Mutating a minibinder against a DUF726 domain-containing protein

The target was a DUF726 domain-containing protein from Nitrososphaerota.

Target sequence: MGHSLGAQVILSTVELLAKNSENNGIIESVHLFGASIPANSLSPKIHGNKFQKIVNKKIMNYYSPYDDVLKAAHDEKWVDSPIGYRGALGTACKKYHQKQVRPQNHRFASYAKTIKSFP

Starting binder sequence: GLTNVEALTFIAYIEQIPEDGDAFADEVKKDLIEEDDVPPEDIDVEYKESKKYGLNFLVITLDGSLSPEQRLKIIVNLVVWFMRLS

All the structures and binding effects described here came from computation rather than measurement.

The sequence containing L to Y at position 78 was predicted to bind more loosely than the starting binder, our initial template. L78, on the binder's second helix, had only grazed target L5. The tyrosine design gave no reliable pose, so I could only suspect that the larger, more polar ring fitted poorly there.

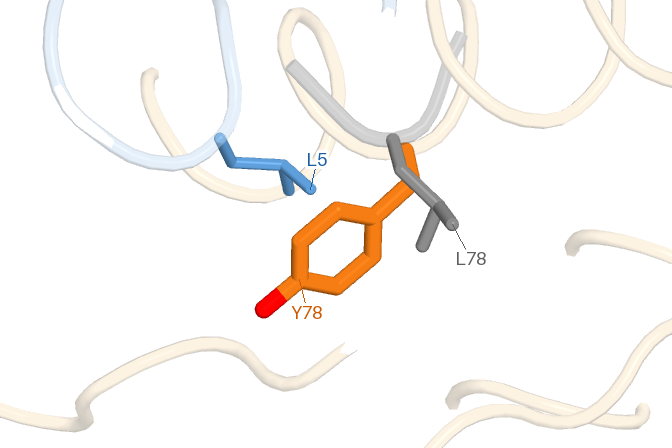
L to Y at position 78 beside target L5, with the old side chain gray, the new one orange and the target's residues blue. Only one of the repeated predictions is pictured each time, with dashes for its possible hydrogen bonds; the text counts only contacts that most of the models share.

Within the binder, F to L at position 57 together with V to L at position 76 sharply decreased the predicted affinity. F57, on the third strand, had lain against target V69, A72 and W78, while V76 on the second helix touched target V9. Both sites stayed hydrophobic, so shape probably mattered, but no dependable pose emerged to show how.

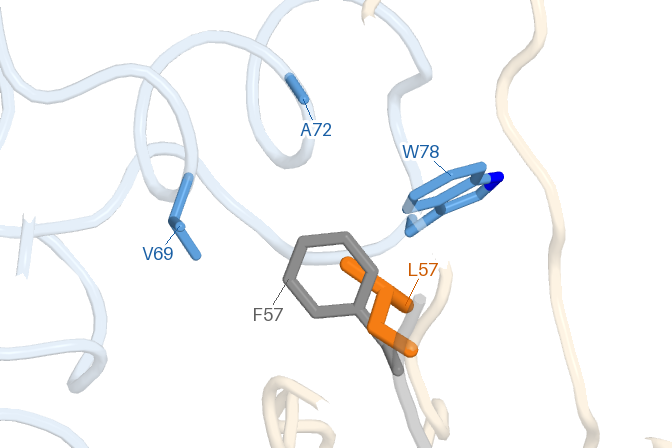
F to L at position 57, with target V69, A72 and W78.

The variant with E to Y at position 49 and I to K at position 75 was set against the template, and its predicted binding was superior. Position 49, on the second strand, only brushed target W78 before and after. On the second helix, I75 had rested on target Q8 and V9. Lysine kept that packing and added hydrogen bonds to Q8, including its backbone, and to S12. Binder F10 also gained target Q8 and binder I11 gained S36, while binder L72 lost V9. Lysine's greasy stem and polar tip seemed suited to this mixed surface, although the two mutations were not separated. Both went into the new template.

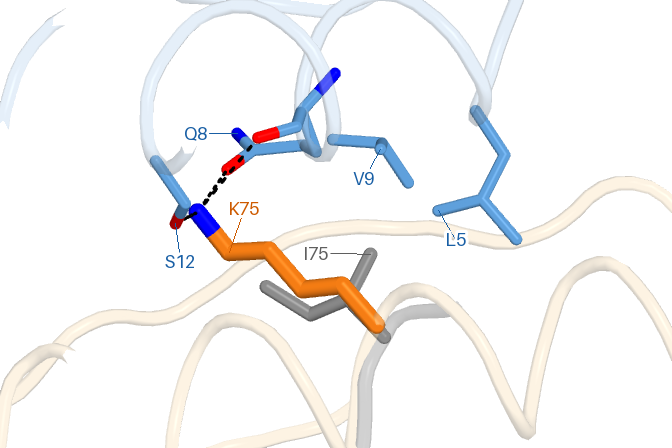
I to K at position 75, with target L5, Q8, V9 and S12.

The design containing S to L at position 50 bound more loosely in the prediction. S50, on the second strand, had hydrogen-bonded to target E76. Leucine touched E76 and W78 but could not make that bond. In the adjoining binder loop, K52 lost its salt bridge to target D75, and Y53 its packing on K71 and D75. The small serine apparently helped seat that loop.

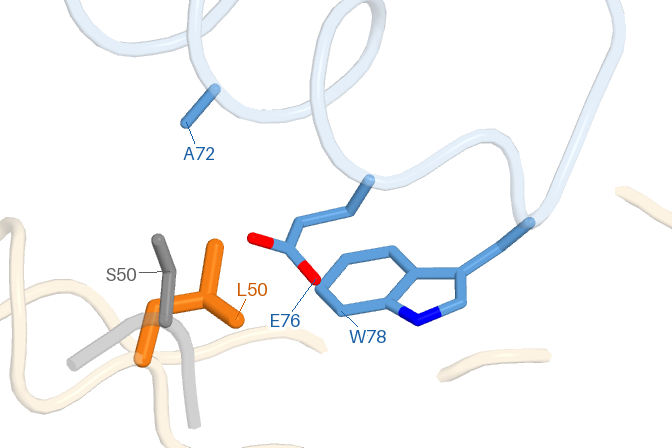
S to L at position 50, with target A72, E76 and W78.

Changing E to R at position 15 and L to D at position 78 greatly decreased the computed affinity. Binder E15, in a loop, had formed a salt bridge with target R107, so arginine would bring like charges together. Aspartate would put a charge near the hydrophobic target L5. Either could have hurt, but the pose was too uncertain to tell.

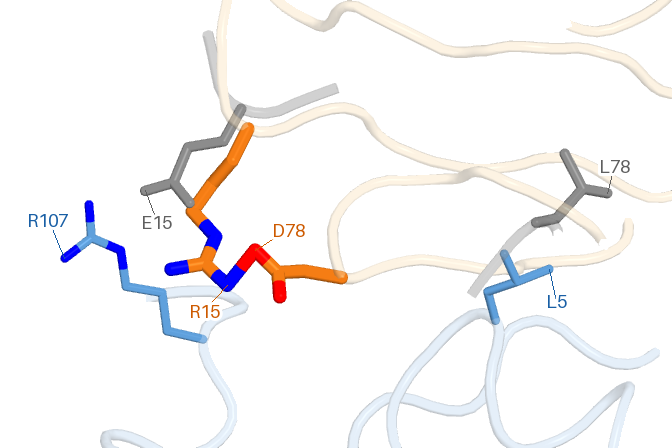
E to R at position 15 and L to D at position 78, laid onto the earlier design's pose, with target R107 and L5.

Compared with the template, the variant with Y to H at position 53 was essentially indistinguishable in predicted binding. The loop tyrosine had packed against target K71, A72 and D75 and hydrogen-bonded to D75. Histidine kept all but the packing on D75, while binder Y13 lost touch with target H106. A smaller polar ring seemed sufficient, but the template kept its tyrosine.

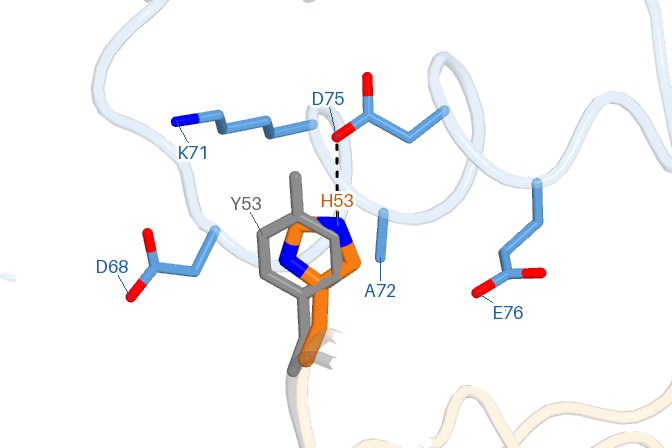
Y to H at position 53, with target D68, K71, A72, D75 and E76.

The sequence containing E to Y at position 15 and S to H at position 50 was expected to bind far more loosely. Y15 leaned on target R107 without the salt bridge. H50 kept the hydrogen bond to target E76 and reached A72 and W78, yet binder K52 and Y53 both lost their hold on D75, with Y53 picking up D68. As with leucine, a larger residue at 50 came with a disturbed loop, suggesting that size mattered as well as hydrogen bonding.

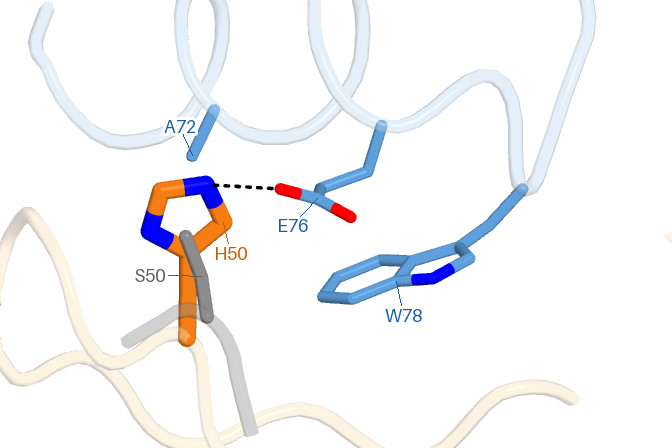
S to H at position 50, with target A72, E76 and W78.

The F to M mutation at position 57 decreased the predicted affinity steeply and left no trustworthy pose. This time the position changed alone. Since neither methionine nor, earlier, leucine had stood in for phenylalanine, I inferred that the patch formed by target V69, A72 and W78 preferred a broad, rigid ring.

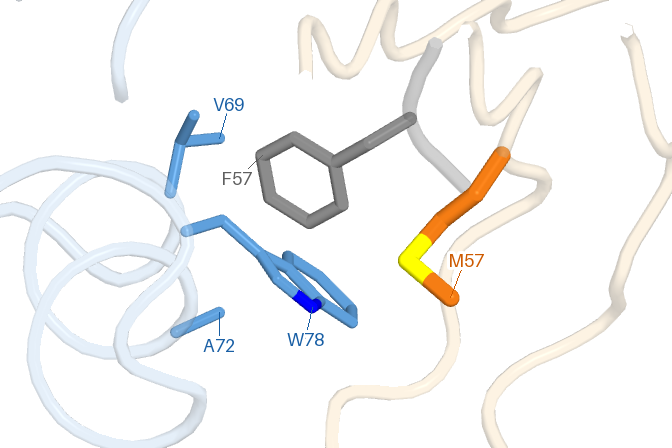
F to M at position 57, with target V69, A72 and W78.

Against the template, the variant with I to T at position 11 and K to S at position 75 showed far inferior modelled binding. On the first strand, threonine kept isoleucine's contact with target V79 but lost S36. S75 still touched target Q8 and V9 but made none of lysine's hydrogen bonds, presumably for lack of reach. Binder Y13 also lost target H106, and binder L72 lost L16.

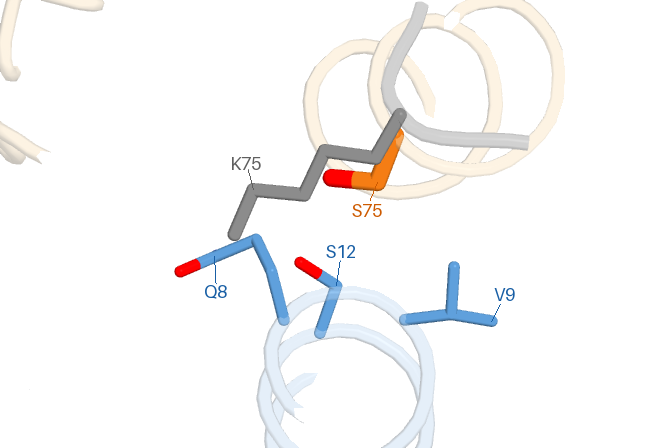
K to S at position 75, with target Q8, V9 and S12.

The design containing F to M at position 82 was predicted to bind more tightly. F82, near the end of the second helix, had pressed on target L5. Methionine hardly reached it, but binder L78 now packed there. Perhaps the flexible side chain let the helix settle, though the contacts explained the gain only weakly. M82 joined the template.

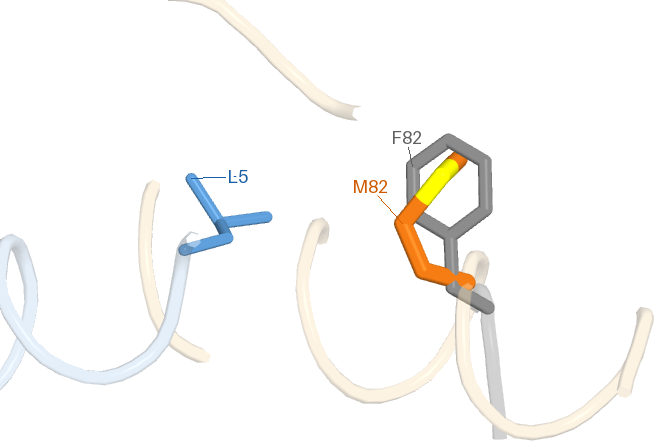
F to M at position 82, with target L5.

Combining L to V at position 55 with L to Q at position 78 strongly decreased the expected affinity. L55, on the third strand, had covered target D68 and V69, and L78 had been resting on target L5. Shortening one leucine and making the other polar plausibly weakened both patches, but there was no credible pose to check.

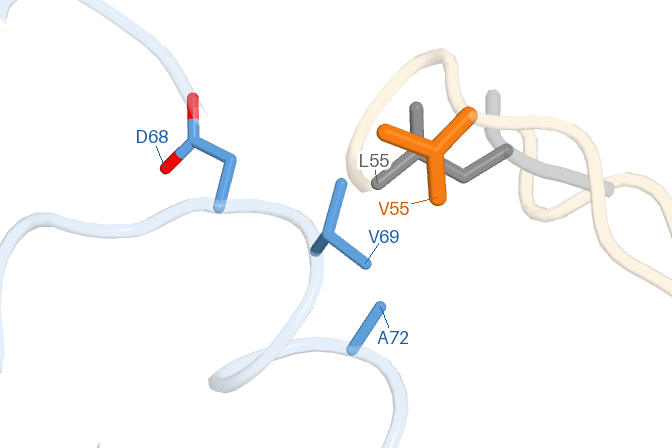
L to V at position 55, with target D68, V69 and A72.

The variant with E to Y at position 15 and K to Q at position 75 proved inferior to the template in computed binding. Y15 again traded the salt bridge to target R107 for packing. Q75 still touched target Q8 and hydrogen-bonded to S12, but lost the bonds to Q8 and the contact with V9. New packing, of binder L8 on Q8 and binder L72 on V9, apparently did not repay those losses.

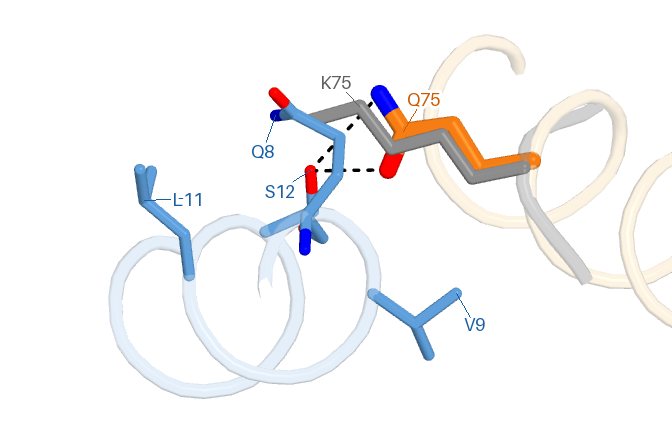
K to Q at position 75, with target Q8, V9, L11 and S12.

The sequence containing K to V at position 48 and K to H at position 75 was modelled as binding much more loosely. K48, on the second strand, had lain against target W78, and K75 had bonded to target Q8 and S12. Both replacements were shorter and stiffer and may have fallen short of those partners, though the pose was unreliable.

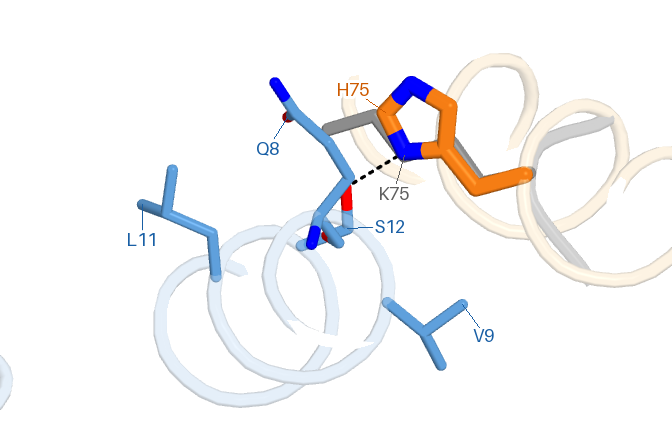
K to H at position 75, with target Q8, V9, L11 and S12.

The Y to H mutation at position 53, now in the template carrying M82, did not appreciably alter the predicted affinity. Histidine reproduced tyrosine's packing on target K71, A72 and D75 and its hydrogen bond to D75, and binder L72 regained target V9. The two rings seemed interchangeable, and tyrosine stayed.

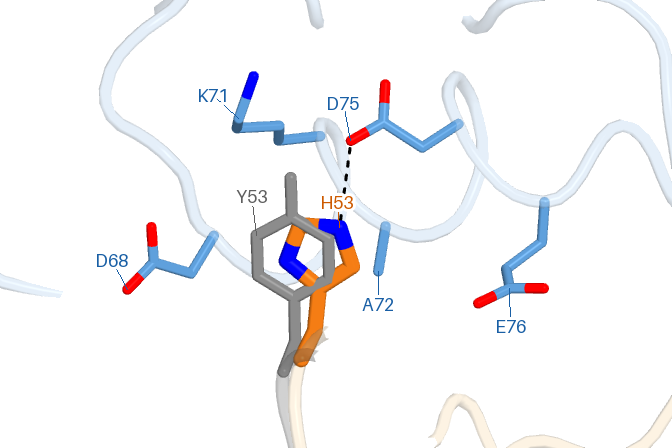
Y to H at position 53, with target D68, K71, A72, D75 and E76.

Set beside the template, the variant with K to R at position 52 was all but indistinguishable in predicted binding. Either loop residue formed the salt bridge with target D75, suggesting that the charge counted for more than the group carrying it. The template kept lysine.

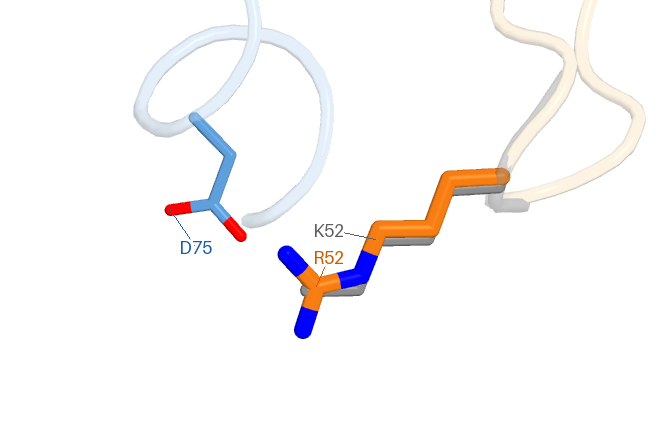
K to R at position 52, with target D75.

The design containing F to Y at position 10 and L to V at position 55 bound more loosely by computation. On the first strand, Y10 packed on target L5 and Q8 as phenylalanine had. V55 lost leucine's packing on target D68 and V69 and merely skimmed V69 and A72, while binder F57 gained A73. The shorter valine was the more visible problem, but I could not exclude a cost from the added hydroxyl.

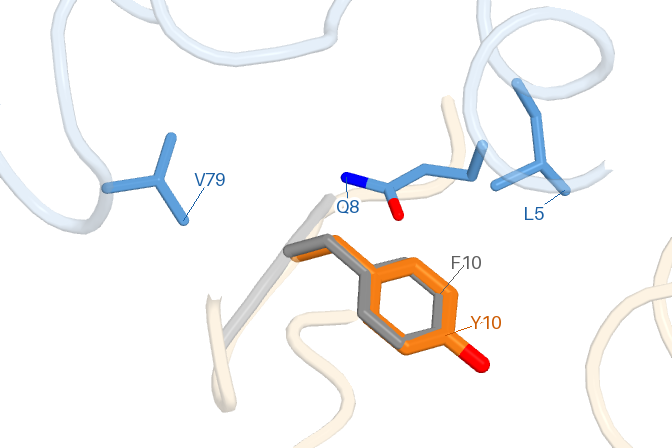
F to Y at position 10, with target L5, Q8 and V79.

Changing A to I at position 12 and E to W at position 15 decreased the modelled affinity. On the first strand, isoleucine packed on target L5, which alanine had scarcely reached. Tryptophan lay against target H106 and R107 but gave up the salt bridge. Binder I11 shifted from target S36 to A73, binder L55 lost D68, and binder L78 lost L5. The added bulk seemed to displace about as much packing as it supplied.

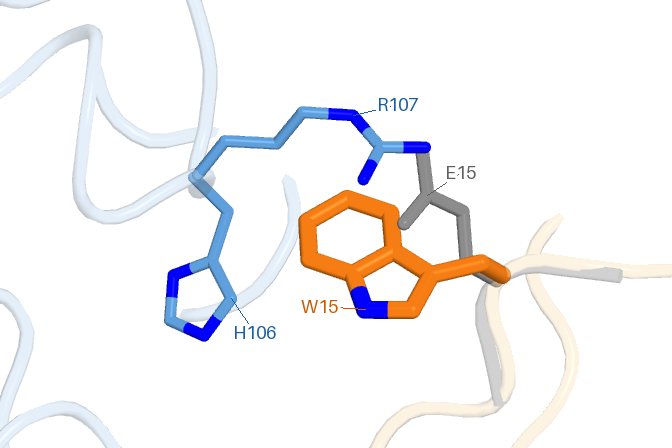
E to W at position 15, with target H106 and R107.

The variant with I to P at position 11 and P to E at position 68 was compared with the template, and its predicted binding was superior. P11 kept isoleucine's contacts with target S36 and V79. On the second helix, P68 had touched only target L16, whereas glutamate also packed on S12 and E15 and hydrogen-bonded to S12. Binder L72 regained target V9. The new contacts may have outweighed the like charge of target E15 nearby, but neither mutation was tested alone. Both were carried forward.

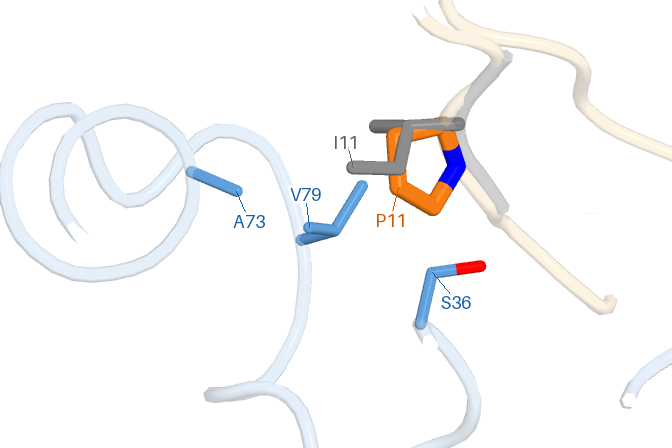
I to P at position 11, with target S36, A73 and V79.

The sequence containing P to F at position 11 and K to T at position 75 was predicted to bind far more loosely. F11 added target A73 and P82 to proline's contacts. T75 touched target L5, Q8 and V9 but lost all of lysine's hydrogen bonds. Binder E68 also lost its bond to target S12, binder F10 lost Q8, and binder Y13 lost H106. Extra hydrophobic contact seemed a poor exchange for that polar network.

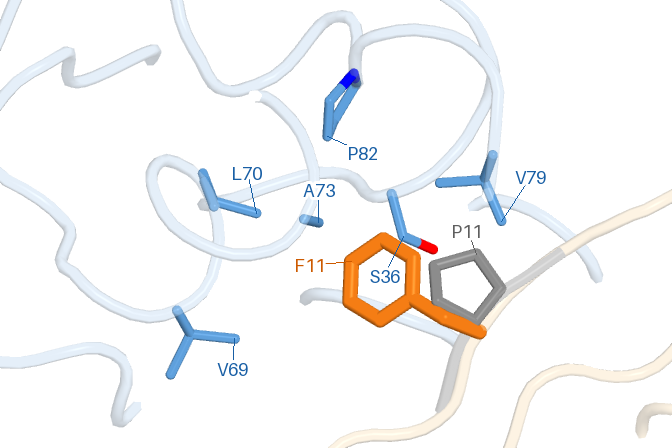
P to F at position 11, with target S36, V69, L70, A73, V79 and P82.

The best design overall thus carried I to P at position 11, E to Y at 49, P to E at 68, I to K at 75 and F to M at 82. It was predicted to bind far better than the starting binder, with a confidently modelled interface.

Final binder sequence: GLTNVEALTFPAYIEQIPEDGDAFADEVKKDLIEEDDVPPEDIDVEYKYSKKYGLNFLVITLDGSLSEEQRLKIKVNLVVWMMRLS

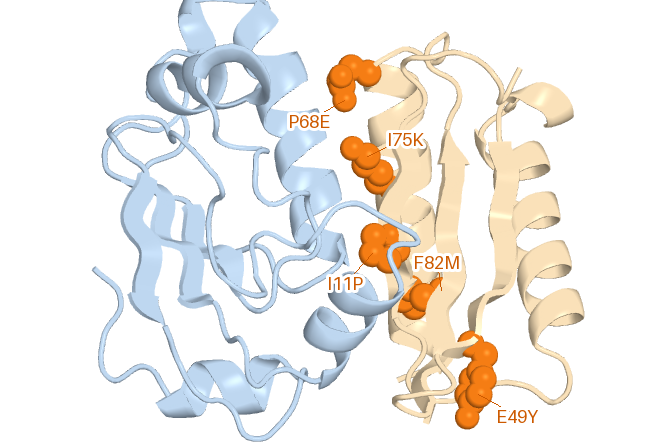
The whole final complex, with the target pale blue, the binder pale orange and the side chains that differ from the start as orange spheres.

Along the target helix running from L5 to K19, the predictions favored hydrophobic packing mixed with long polar side chains. Binder F10, L72, V76 and V79 supplied packing, K75 bonded to target Q8 and S12, E68 bonded to S12, and E69 paired with K19. They also favored leucine at binder position 78 and methionine over phenylalanine at 82. Every design that replaced K75 fared worse, although each carried a second mutation.

Around target D68 to V79, the predictions favored phenylalanine at binder position 57, supported by L55, K48 and V59, with a compact proline at 11 against target S36 and V79. The acidic target pair D75 and E76 was best served by a small serine at 50, lysine or arginine at 52, and tyrosine or histidine at 53. Target R107 appeared to want glutamate at binder position 15.

The models argued most directly against losing the ring at 57, enlarging 50 or putting tyrosine at 78. On the weaker evidence of paired mutations, they also disfavored shortening 55 or 75, making 78 polar, and giving up the salt bridge at 15 for bulk.